Client: What is the starting design, and how does it sit on its target?

Consultant: The target is a nucleotidyltransferase from Runella, possibly just one domain of it.

Client: Here is the target sequence: MTFDQNGHLFPYEVIETTLEIFEDVFVKSFPTSSTRSVIFTEYLTYLNRLQQIIGNEFYQWIDGSFTTQKLNPRDIDIVTFIDASLFDANEPLLRDWNKQSLIDAYFVRVFPKEHKQRVFYESDYLRWLHLFGRSREKKSKGIIHLQIL

And here is the starting minibinder: QIPQEIIEKLRNVLKKLMRIKSNQEAEISLEELKDLLDDLKELREDFKEFAKDGNPQYRIILEIVEDVIEDLEELIKKKIKEEQ

Predicted starting complex, target first:
Amino acid sequence: MTFDQNGHLFPYEVIETTLEIFEDVFVKSFPTSSTRSVIFTEYLTYLNRLQQIIGNEFYQWIDGSFTTQKLNPRDIDIVTFIDASLFDANEPLLRDWNKQSLIDAYFVRVFPKEHKQRVFYESDYLRWLHLFGRSREKKSKGIIHLQIL
Amino acid sequence: QIPQEIIEKLRNVLKKLMRIKSNQEAEISLEELKDLLDDLKELREDFKEFAKDGNPQYRIILEIVEDVIEDLEELIKKKIKEEQ
């Protein structure tokens, strides 16, 4: 993966990656950044707590200025895709995510393909694909898909 | 209650458009782009029919379809200029 002339992630698609590659590309490659290391440390803390609540059966999309060439982003935008029944069973514990942290976190409930509520997952998927795939100026951006073990 | 096949068509069109935009090379023909636009316009009519139920999720999807149609129309105009 690379950055285009606007500093946006390229190719313009959902890019599957690992946590190790993500750290290399967006943290270690910015040694003079004053914000990226702190945000990533907070992200790891957030991720560890999430895993304690729901295990490892989820994946994340990551976007925002953190996934651009901006030297000092202010936060990281995360969408967690999680089985709907697992989310519903743990919802009170999962509500600890607000904008007062460096993490701007959202959830998408994933319903099975034949489930009558599948349309909510499909709609949320399209919404986040569209929102994360474009800047406010309607320029294309790639989207990080982070697979959690 | 929208059929899953129609939602899957829209998702596939969106992903194809994203791949086309990533490859700024002229691998896709103008005819293929126009066919894709026709597919999107047909999907728009399908979602308009389901949006009569008043479910806000269908309205959100229609806004996405309108944005994507605009993007594709701009890409087609750009492609025409490059082939002239």

Consultant: All structures and binding changes here are computed, and none is confirmed by measurement. The binder lays helices 1 and 3 against a helical stretch of the target, from Arg118 to His130. Binder Leu10, Leu14 and Ile64 cover target Leu126 and Leu129, while binder Met18 reaches the loop at target Tyr12. Salt bridges join binder Arg11 to target Glu122 and binder Asp71 to target Arg134.

Client: What is the expected affinity change for p.Gln1Asn/p.Arg11Gln/p.Leu43Ile?

Consultant: A predicted decrease. Binder Gln11 still rests on target Tyr125, but being neutral, it loses the arginine's salt bridge to target Glu122. That is the likeliest cause, since binder positions 1 and 43 make no steady contact before or after, though the three mutations aren't separated.

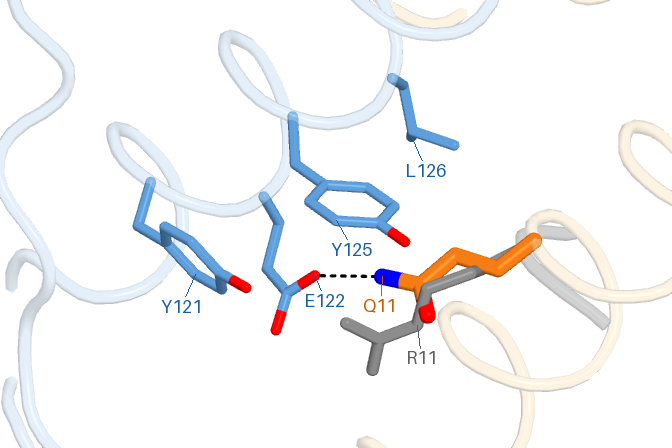
The p.Arg11Gln mutation near target Glu122, Tyr125 and Leu126, with the old side chain gray, the new one orange and target residues blue. Here and below, any dashes link polar atoms that lie close in one sampled model; the text counts only contacts that most of the models share.

Client: After p.Glu8Arg/p.Ile61Leu, does binding go down?

Consultant: No, it is predicted to go up, and this becomes the current lead. Binder position 8, on helix 1, gives up its salt bridge to target Lys113 and finds no steady partner. On helix 3, Leu61 keeps target Ser123 and also reaches Leu126, as binder Arg11 now does. Better coverage of that hydrophobic side chain may explain the gain, but neither mutation can take sole credit.

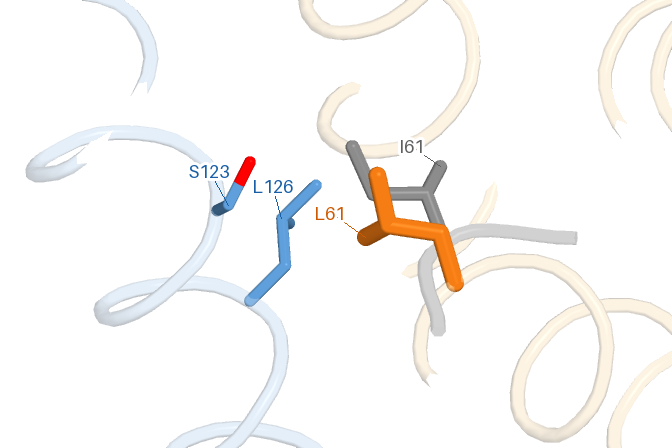
The p.Ile61Leu mutation beside target Ser123 and Leu126.

Client: Should I prioritize p.Gln4Glu/p.Gln24Met?

Consultant: There's no particular reason to; predicted binding is about unchanged, so the current lead stays. Binder Gln4 only grazes the target, and Glu4 puts a negative charge near target Glu122. Met24, in a binder loop, gains packing against target Pro11 and Glu13. The effects may cancel.

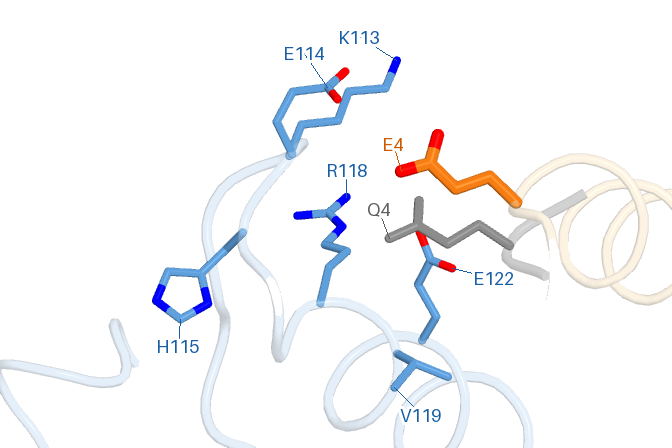
The p.Gln4Glu mutation with target Lys113, Arg118 and Glu122.

Client: Does p.Gln1Asn/p.Ile7Glu/p.Gln24His weaken or strengthen the association?

Consultant: It weakens it greatly in the prediction, leaving no reliable placement for the binder. Binder Ile7 lies against target Val119 and Glu122, where a glutamate would replace hydrophobic packing with like-charge repulsion. That makes it the main suspect, as binder Gln1 and Gln24 have little or no contact to lose.

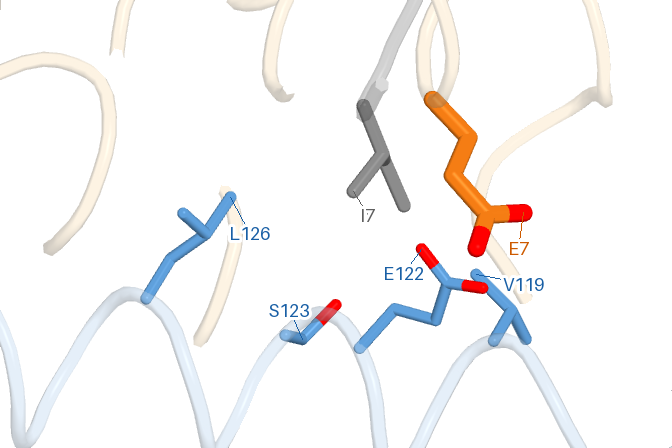
The p.Ile7Glu mutation, laid onto the earlier design's pose, near target Val119 and Glu122.

Client: So if I introduce p.Arg11Asn/p.Leu61Glu, does binding go down?

Consultant: Yes, predicted binding drops sharply, and the binder's position becomes uncertain. Asparagine is too short and uncharged to replace binder Arg11's salt bridge with target Glu122. Binder Glu61 would put a charge where leucine covers target Leu126. Either could be costly.

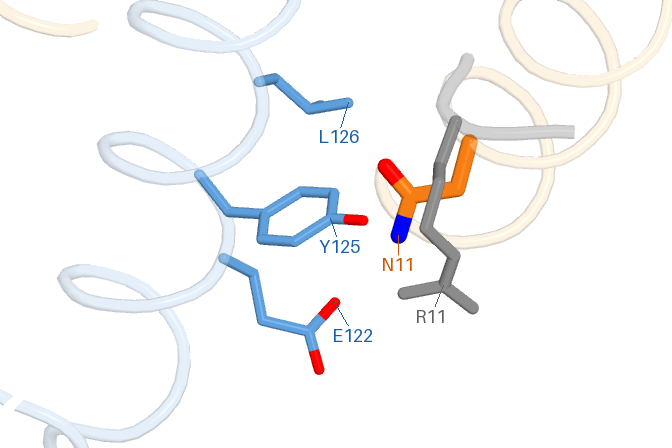
The p.Arg11Asn mutation, overlaid on the earlier design's pose, with target Glu122, Tyr125 and Leu126.

Client: How does p.Ile64Val look for binding?

Consultant: Unremarkable, with predicted binding about level, and it isn't kept. Binder Ile64, on helix 3, touches target Leu126, Arg127 and His130; the smaller valine retains only His130. Binder Gln57 also switches its hydrogen bond from target Ser123 to Asp124. Position 64 seems to tolerate a smaller hydrophobic residue.

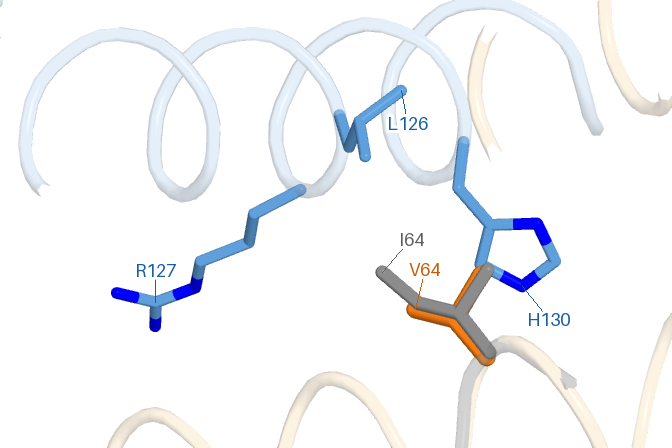
The p.Ile64Val mutation facing target Leu126, Arg127 and His130.

Client: What affinity change is expected for p.Gln4Glu alone?

Consultant: A decrease, by the prediction. This time binder Glu4 forms a salt bridge with target Lys113, while farther along, binder Ser22 loses its hydrogen bond to the backbone of target Tyr12, and binder Lys21 approaches the like-charged target Arg134. Those changes may outweigh the bridge. The result also suggests that Met24 was compensating earlier.

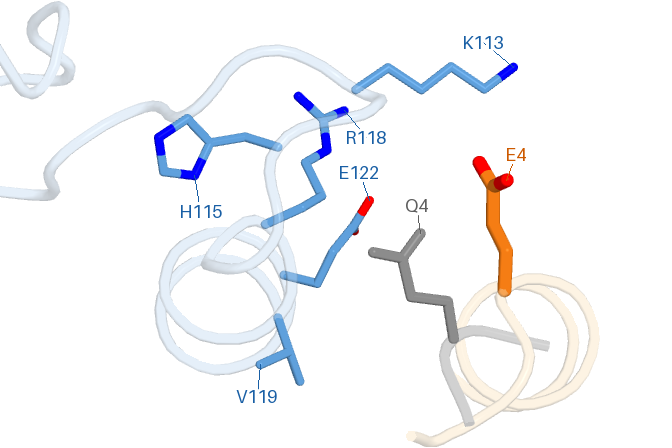
The p.Gln4Glu mutation among target Lys113, Arg118, Val119 and Glu122.

Client: After p.Leu10Tyr, is binding going down?

Consultant: Yes, a long way down in the prediction. Binder Tyr10 touches target Leu126 just as the leucine does. However, binder Met18 comes away from target Tyr12 and Glu13, and binder Gln57 loses its hydrogen bond to target Ser123. The bulky ring plausibly disturbs how both helices sit, despite a new hydrogen bond from binder Arg11 to target Tyr125.

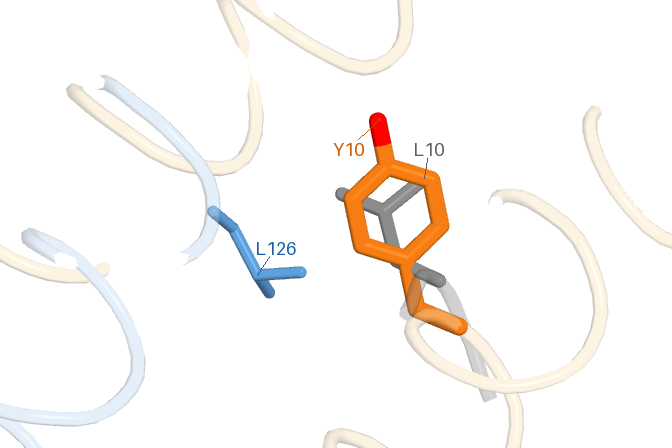
The p.Leu10Tyr mutation next to target Leu126.

Client: Should p.Ile7Val be a priority?

Consultant: Yes; predicted binding rises, making it the current lead. Binder Val7 keeps target Glu122 but lets go of Val119, which binder Gln4 picks up. Binder Arg8 now meets target Glu122, and binder Leu14 meets target His130, while binder Arg11 and Leu61 slip off target Leu126. With gains and losses mixed, the contacts don't clearly explain the improvement.

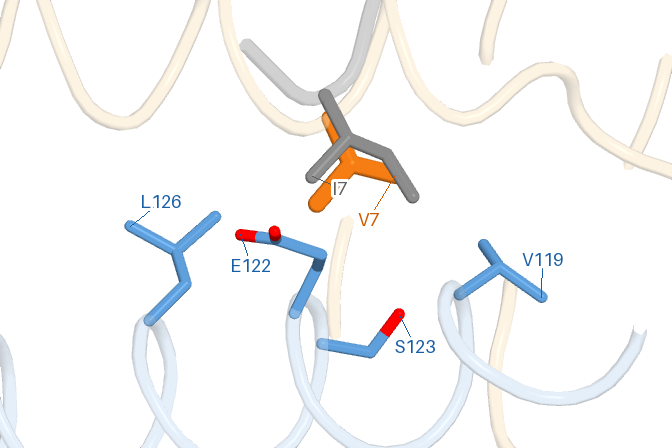
The p.Ile7Val mutation with target Val119, Glu122, Ser123 and Leu126.

Client: Does p.Lys21Ile/p.Gln24Thr/p.Asp67Ala strengthen or weaken the association?

Consultant: It is predicted to weaken it severely, and no dependable bound arrangement emerges. In the current lead, binder Lys21 and Gln24 lean on target Tyr12 and Pro11, respectively, and binder Asp67 hydrogen-bonds to target His130. Alanine cannot make that bond, but the two other mutations may share the blame.

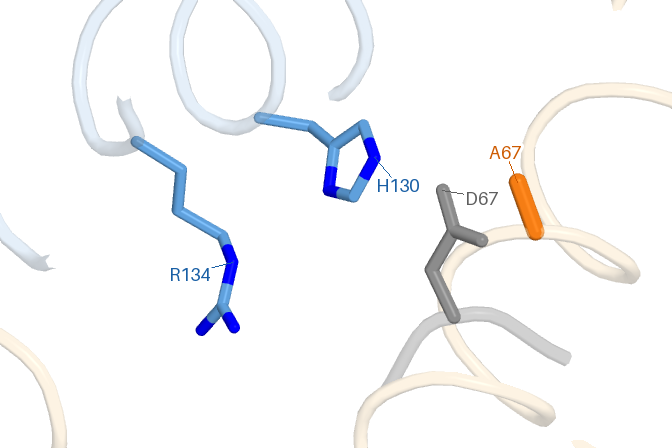
The p.Asp67Ala mutation near target His130 and Arg134.

Client: If I introduce p.Leu14Asp/p.Ser22Asn/p.Leu61Thr, does binding drop?

Consultant: Yes, steeply in the prediction, and the binder shifts on the target. Binder Leu14 covers target Leu129 and His130; Asp14 instead sets a charge against target Leu126 and Leu129, close to the like-charged Glu122. Binder Asn22 loses the serine's hydrogen bond to the backbone of target Tyr12. Binder Thr61 gains one to target Ser123, apparently too little to compensate.

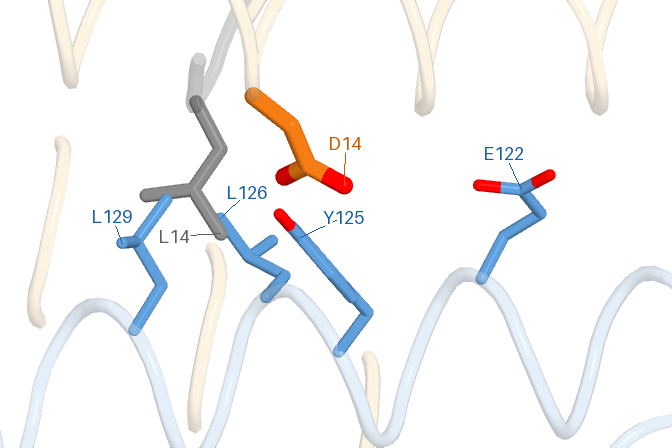
The p.Leu14Asp mutation, with the old binder laid onto the new pose, near target Glu122, Tyr125, Leu126 and Leu129.

Client: How does p.Val7Asn/p.Lys15Phe/p.Ile64Thr look?

Consultant: Very poor; predicted binding deteriorates greatly, with no trustworthy docking. Binder positions 7 and 64 both turn polar where hydrophobic side chains meet the target helix. Phenylalanine also cannot reproduce binder Lys15's hydrogen bond to target Tyr125. Their separate costs are unknown.

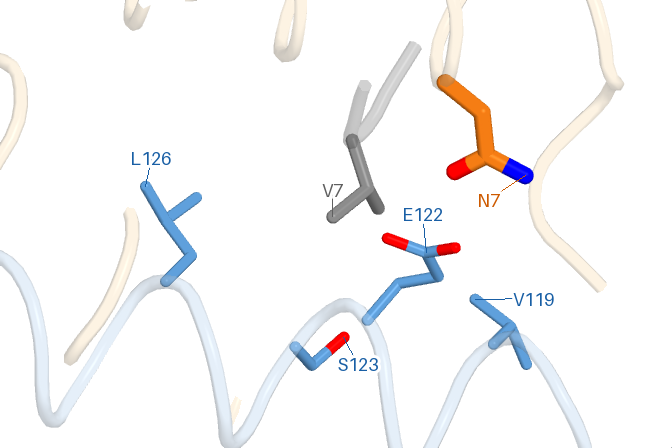
The p.Val7Asn mutation, placed on the earlier design's pose, with target Val119, Glu122 and Leu126.

Client: What is the expected affinity change for p.Met18His?

Consultant: A large predicted decrease. Binder Met18, late in helix 1, spans target Tyr12 and Leu129, whereas histidine touches only Leu129. Contacts elsewhere are both gained and lost. A flexible, hydrophobic methionine probably fills this space better than a rigid, polar ring.

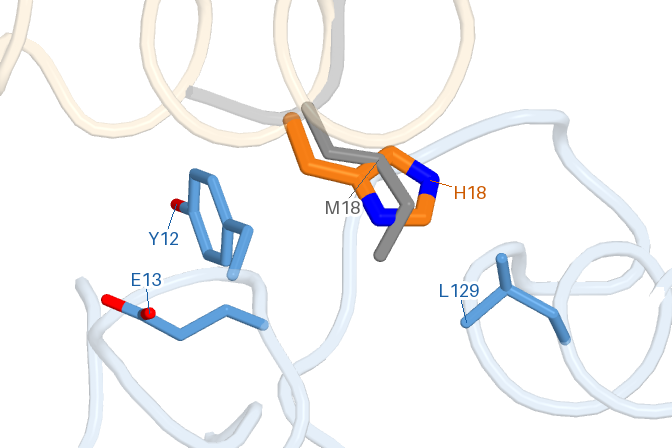
The p.Met18His mutation by target Tyr12, Glu13 and Leu129.

Client: After p.Gln4Leu/p.Val7Leu/p.Glu70Tyr, does binding go down?

Consultant: No, it goes up in the prediction, and this becomes the current lead. Binder Leu4 lies against target Arg118, Val119 and Glu122, and Leu7 extends from Glu122 to target Val119 and Leu126. On helix 3, Tyr70 exchanges a salt bridge with target Lys138 for packing against it, and binder Asp67 gains a bridge to target Arg134. Broader hydrophobic contact is a plausible reason, though no mutation is isolated.

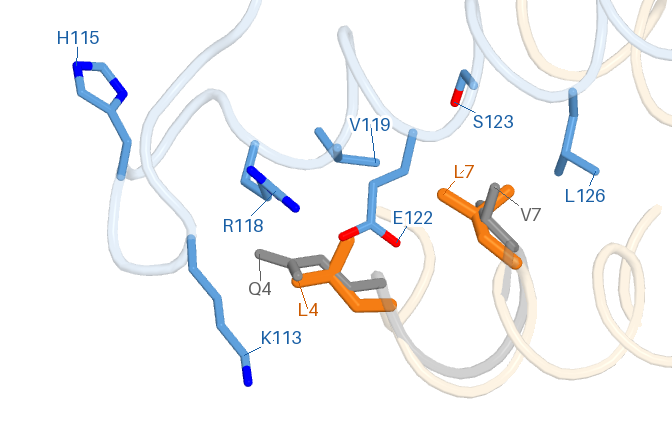
The p.Gln4Leu/p.Val7Leu mutations against target Arg118, Val119, Glu122 and Leu126.

Client: Should I prioritize p.Asp46Ala?

Consultant: Nothing argues for it; predicted binding is much the same, and the current lead stands. Position 46 is on binder helix 2, and neither side chain makes steady contact with the target.

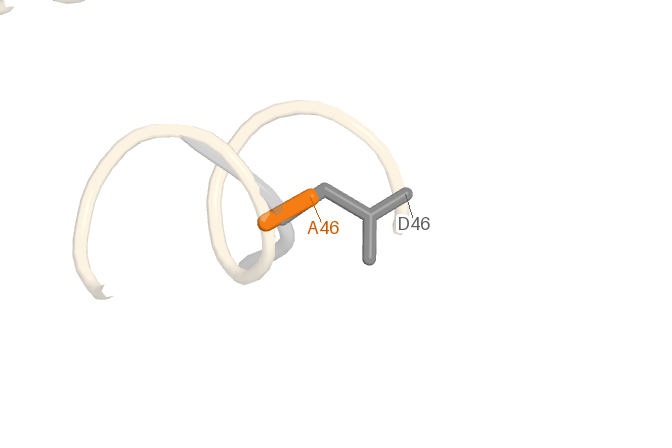
The p.Asp46Ala mutation, with no target residue close enough to draw.

Client: Does p.Asn23Ile/p.Ile60Pro weaken or strengthen the association?

Consultant: Neither appreciably, by the prediction, so it isn't carried forward. Binder loop position 23 stays clear of the target, and Pro60 meets target Arg127 as the isoleucine does. Proline can disrupt a helix, though, so this outcome is no assurance about folding.

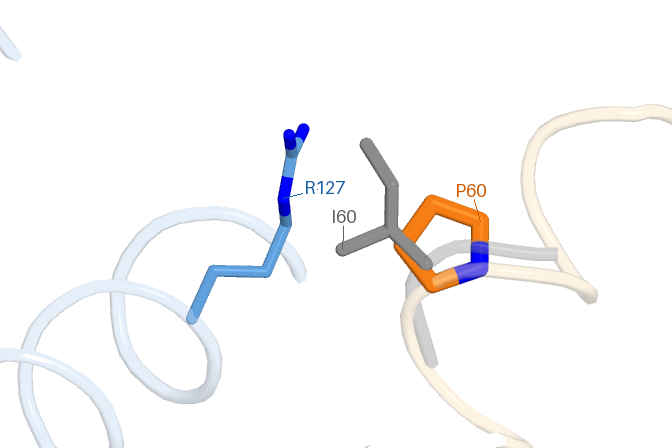
The p.Ile60Pro mutation beside target Arg127.

Client: So if I introduce p.Gln1Arg/p.Leu7Ile, does binding go down?

Consultant: No, it is expected to hold roughly steady, and the current lead stays. Binder Arg1 leaves target Val119 and only brushes Lys116. Binder Ile7 keeps target Glu122 and trades Val119 and Leu126 for Ser123. In this setting, either hydrophobic shape seems acceptable at position 7.

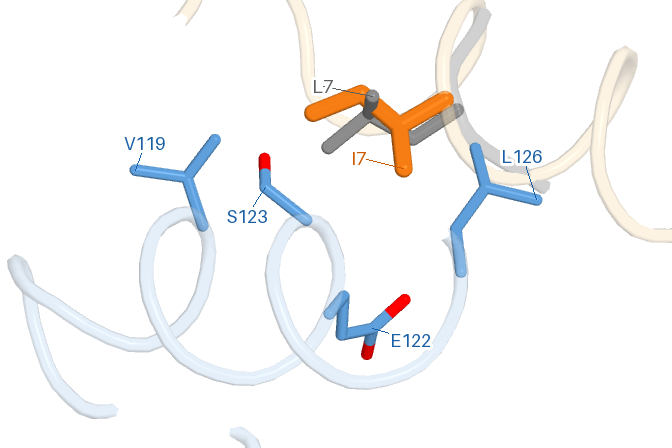
The p.Leu7Ile mutation near target Val119, Glu122, Ser123 and Leu126.

Client: How does p.Gln1Asn/p.Asp71Ala look for binding?

Consultant: Poor; predicted binding declines. Binder Asn1 preserves the contact with target Val119, but Ala71, on helix 3, loses the salt bridge to target Arg134. Binder Tyr70 also leaves target Lys138, which pairs with binder Asp67 instead. The lost bridge is the likelier cause, although Asn1 may contribute.

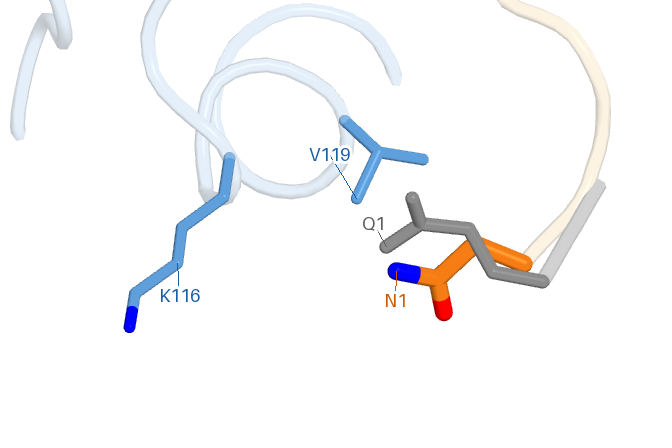
The p.Gln1Asn mutation with target Lys116 and Val119.

Client: Which design comes out best overall?

Consultant: The one carrying p.Gln4Leu/p.Ile7Leu/p.Glu8Arg/p.Ile61Leu/p.Glu70Tyr relative to the start. Its interface is modelled with confidence, and its predicted binding is far better than the starting design's.

Its sequence is: QIPLEILRKLRNVLKKLMRIKSNQEAEISLEELKDLLDDLKELREDFKEFAKDGNPQYRILLEIVEDVIYDLEELIKKKIKEEQ

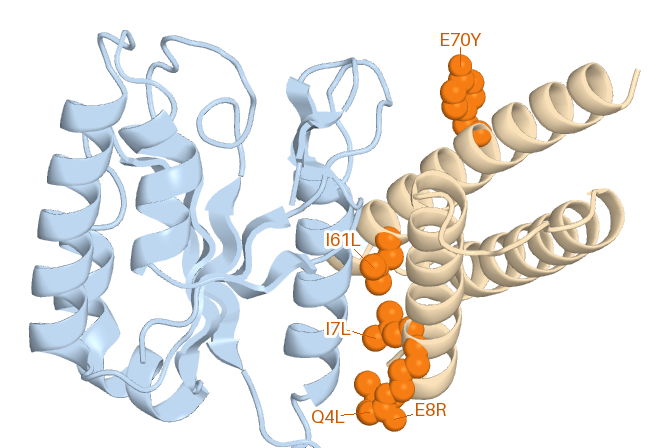
The whole final complex, with the target pale blue, the binder pale orange and side chains that differ from the start as orange spheres.

Client: What does this target want from a binder?

Consultant: The predictions favor hydrophobic side chains along target Val119, Leu126 and Leu129: leucine at binder positions 4, 10, 14 and 61, leucine or a similar aliphatic residue at 7, and methionine at 18, reaching target Tyr12. Isoleucine or valine suits binder position 64, against target His130.

Around that core, they favor complementary polar partners. Binder Arg11 and, in the final design, Arg8 pair with target Glu122, and binder Asp67 and Asp71 with target Arg134. Hydrogen bonds link binder Lys15 to target Tyr125, binder Ser22 to the backbone of target Tyr12, and binder Asp67 to target His130.

They disfavor tyrosine at binder position 10, histidine at 18 and glutamate at 4. On the less certain evidence of combined mutations, they also disfavor acidic or small polar residues at binder positions 7, 14, 61 and 64, and removing the charge of Arg11, Asp67 or Asp71.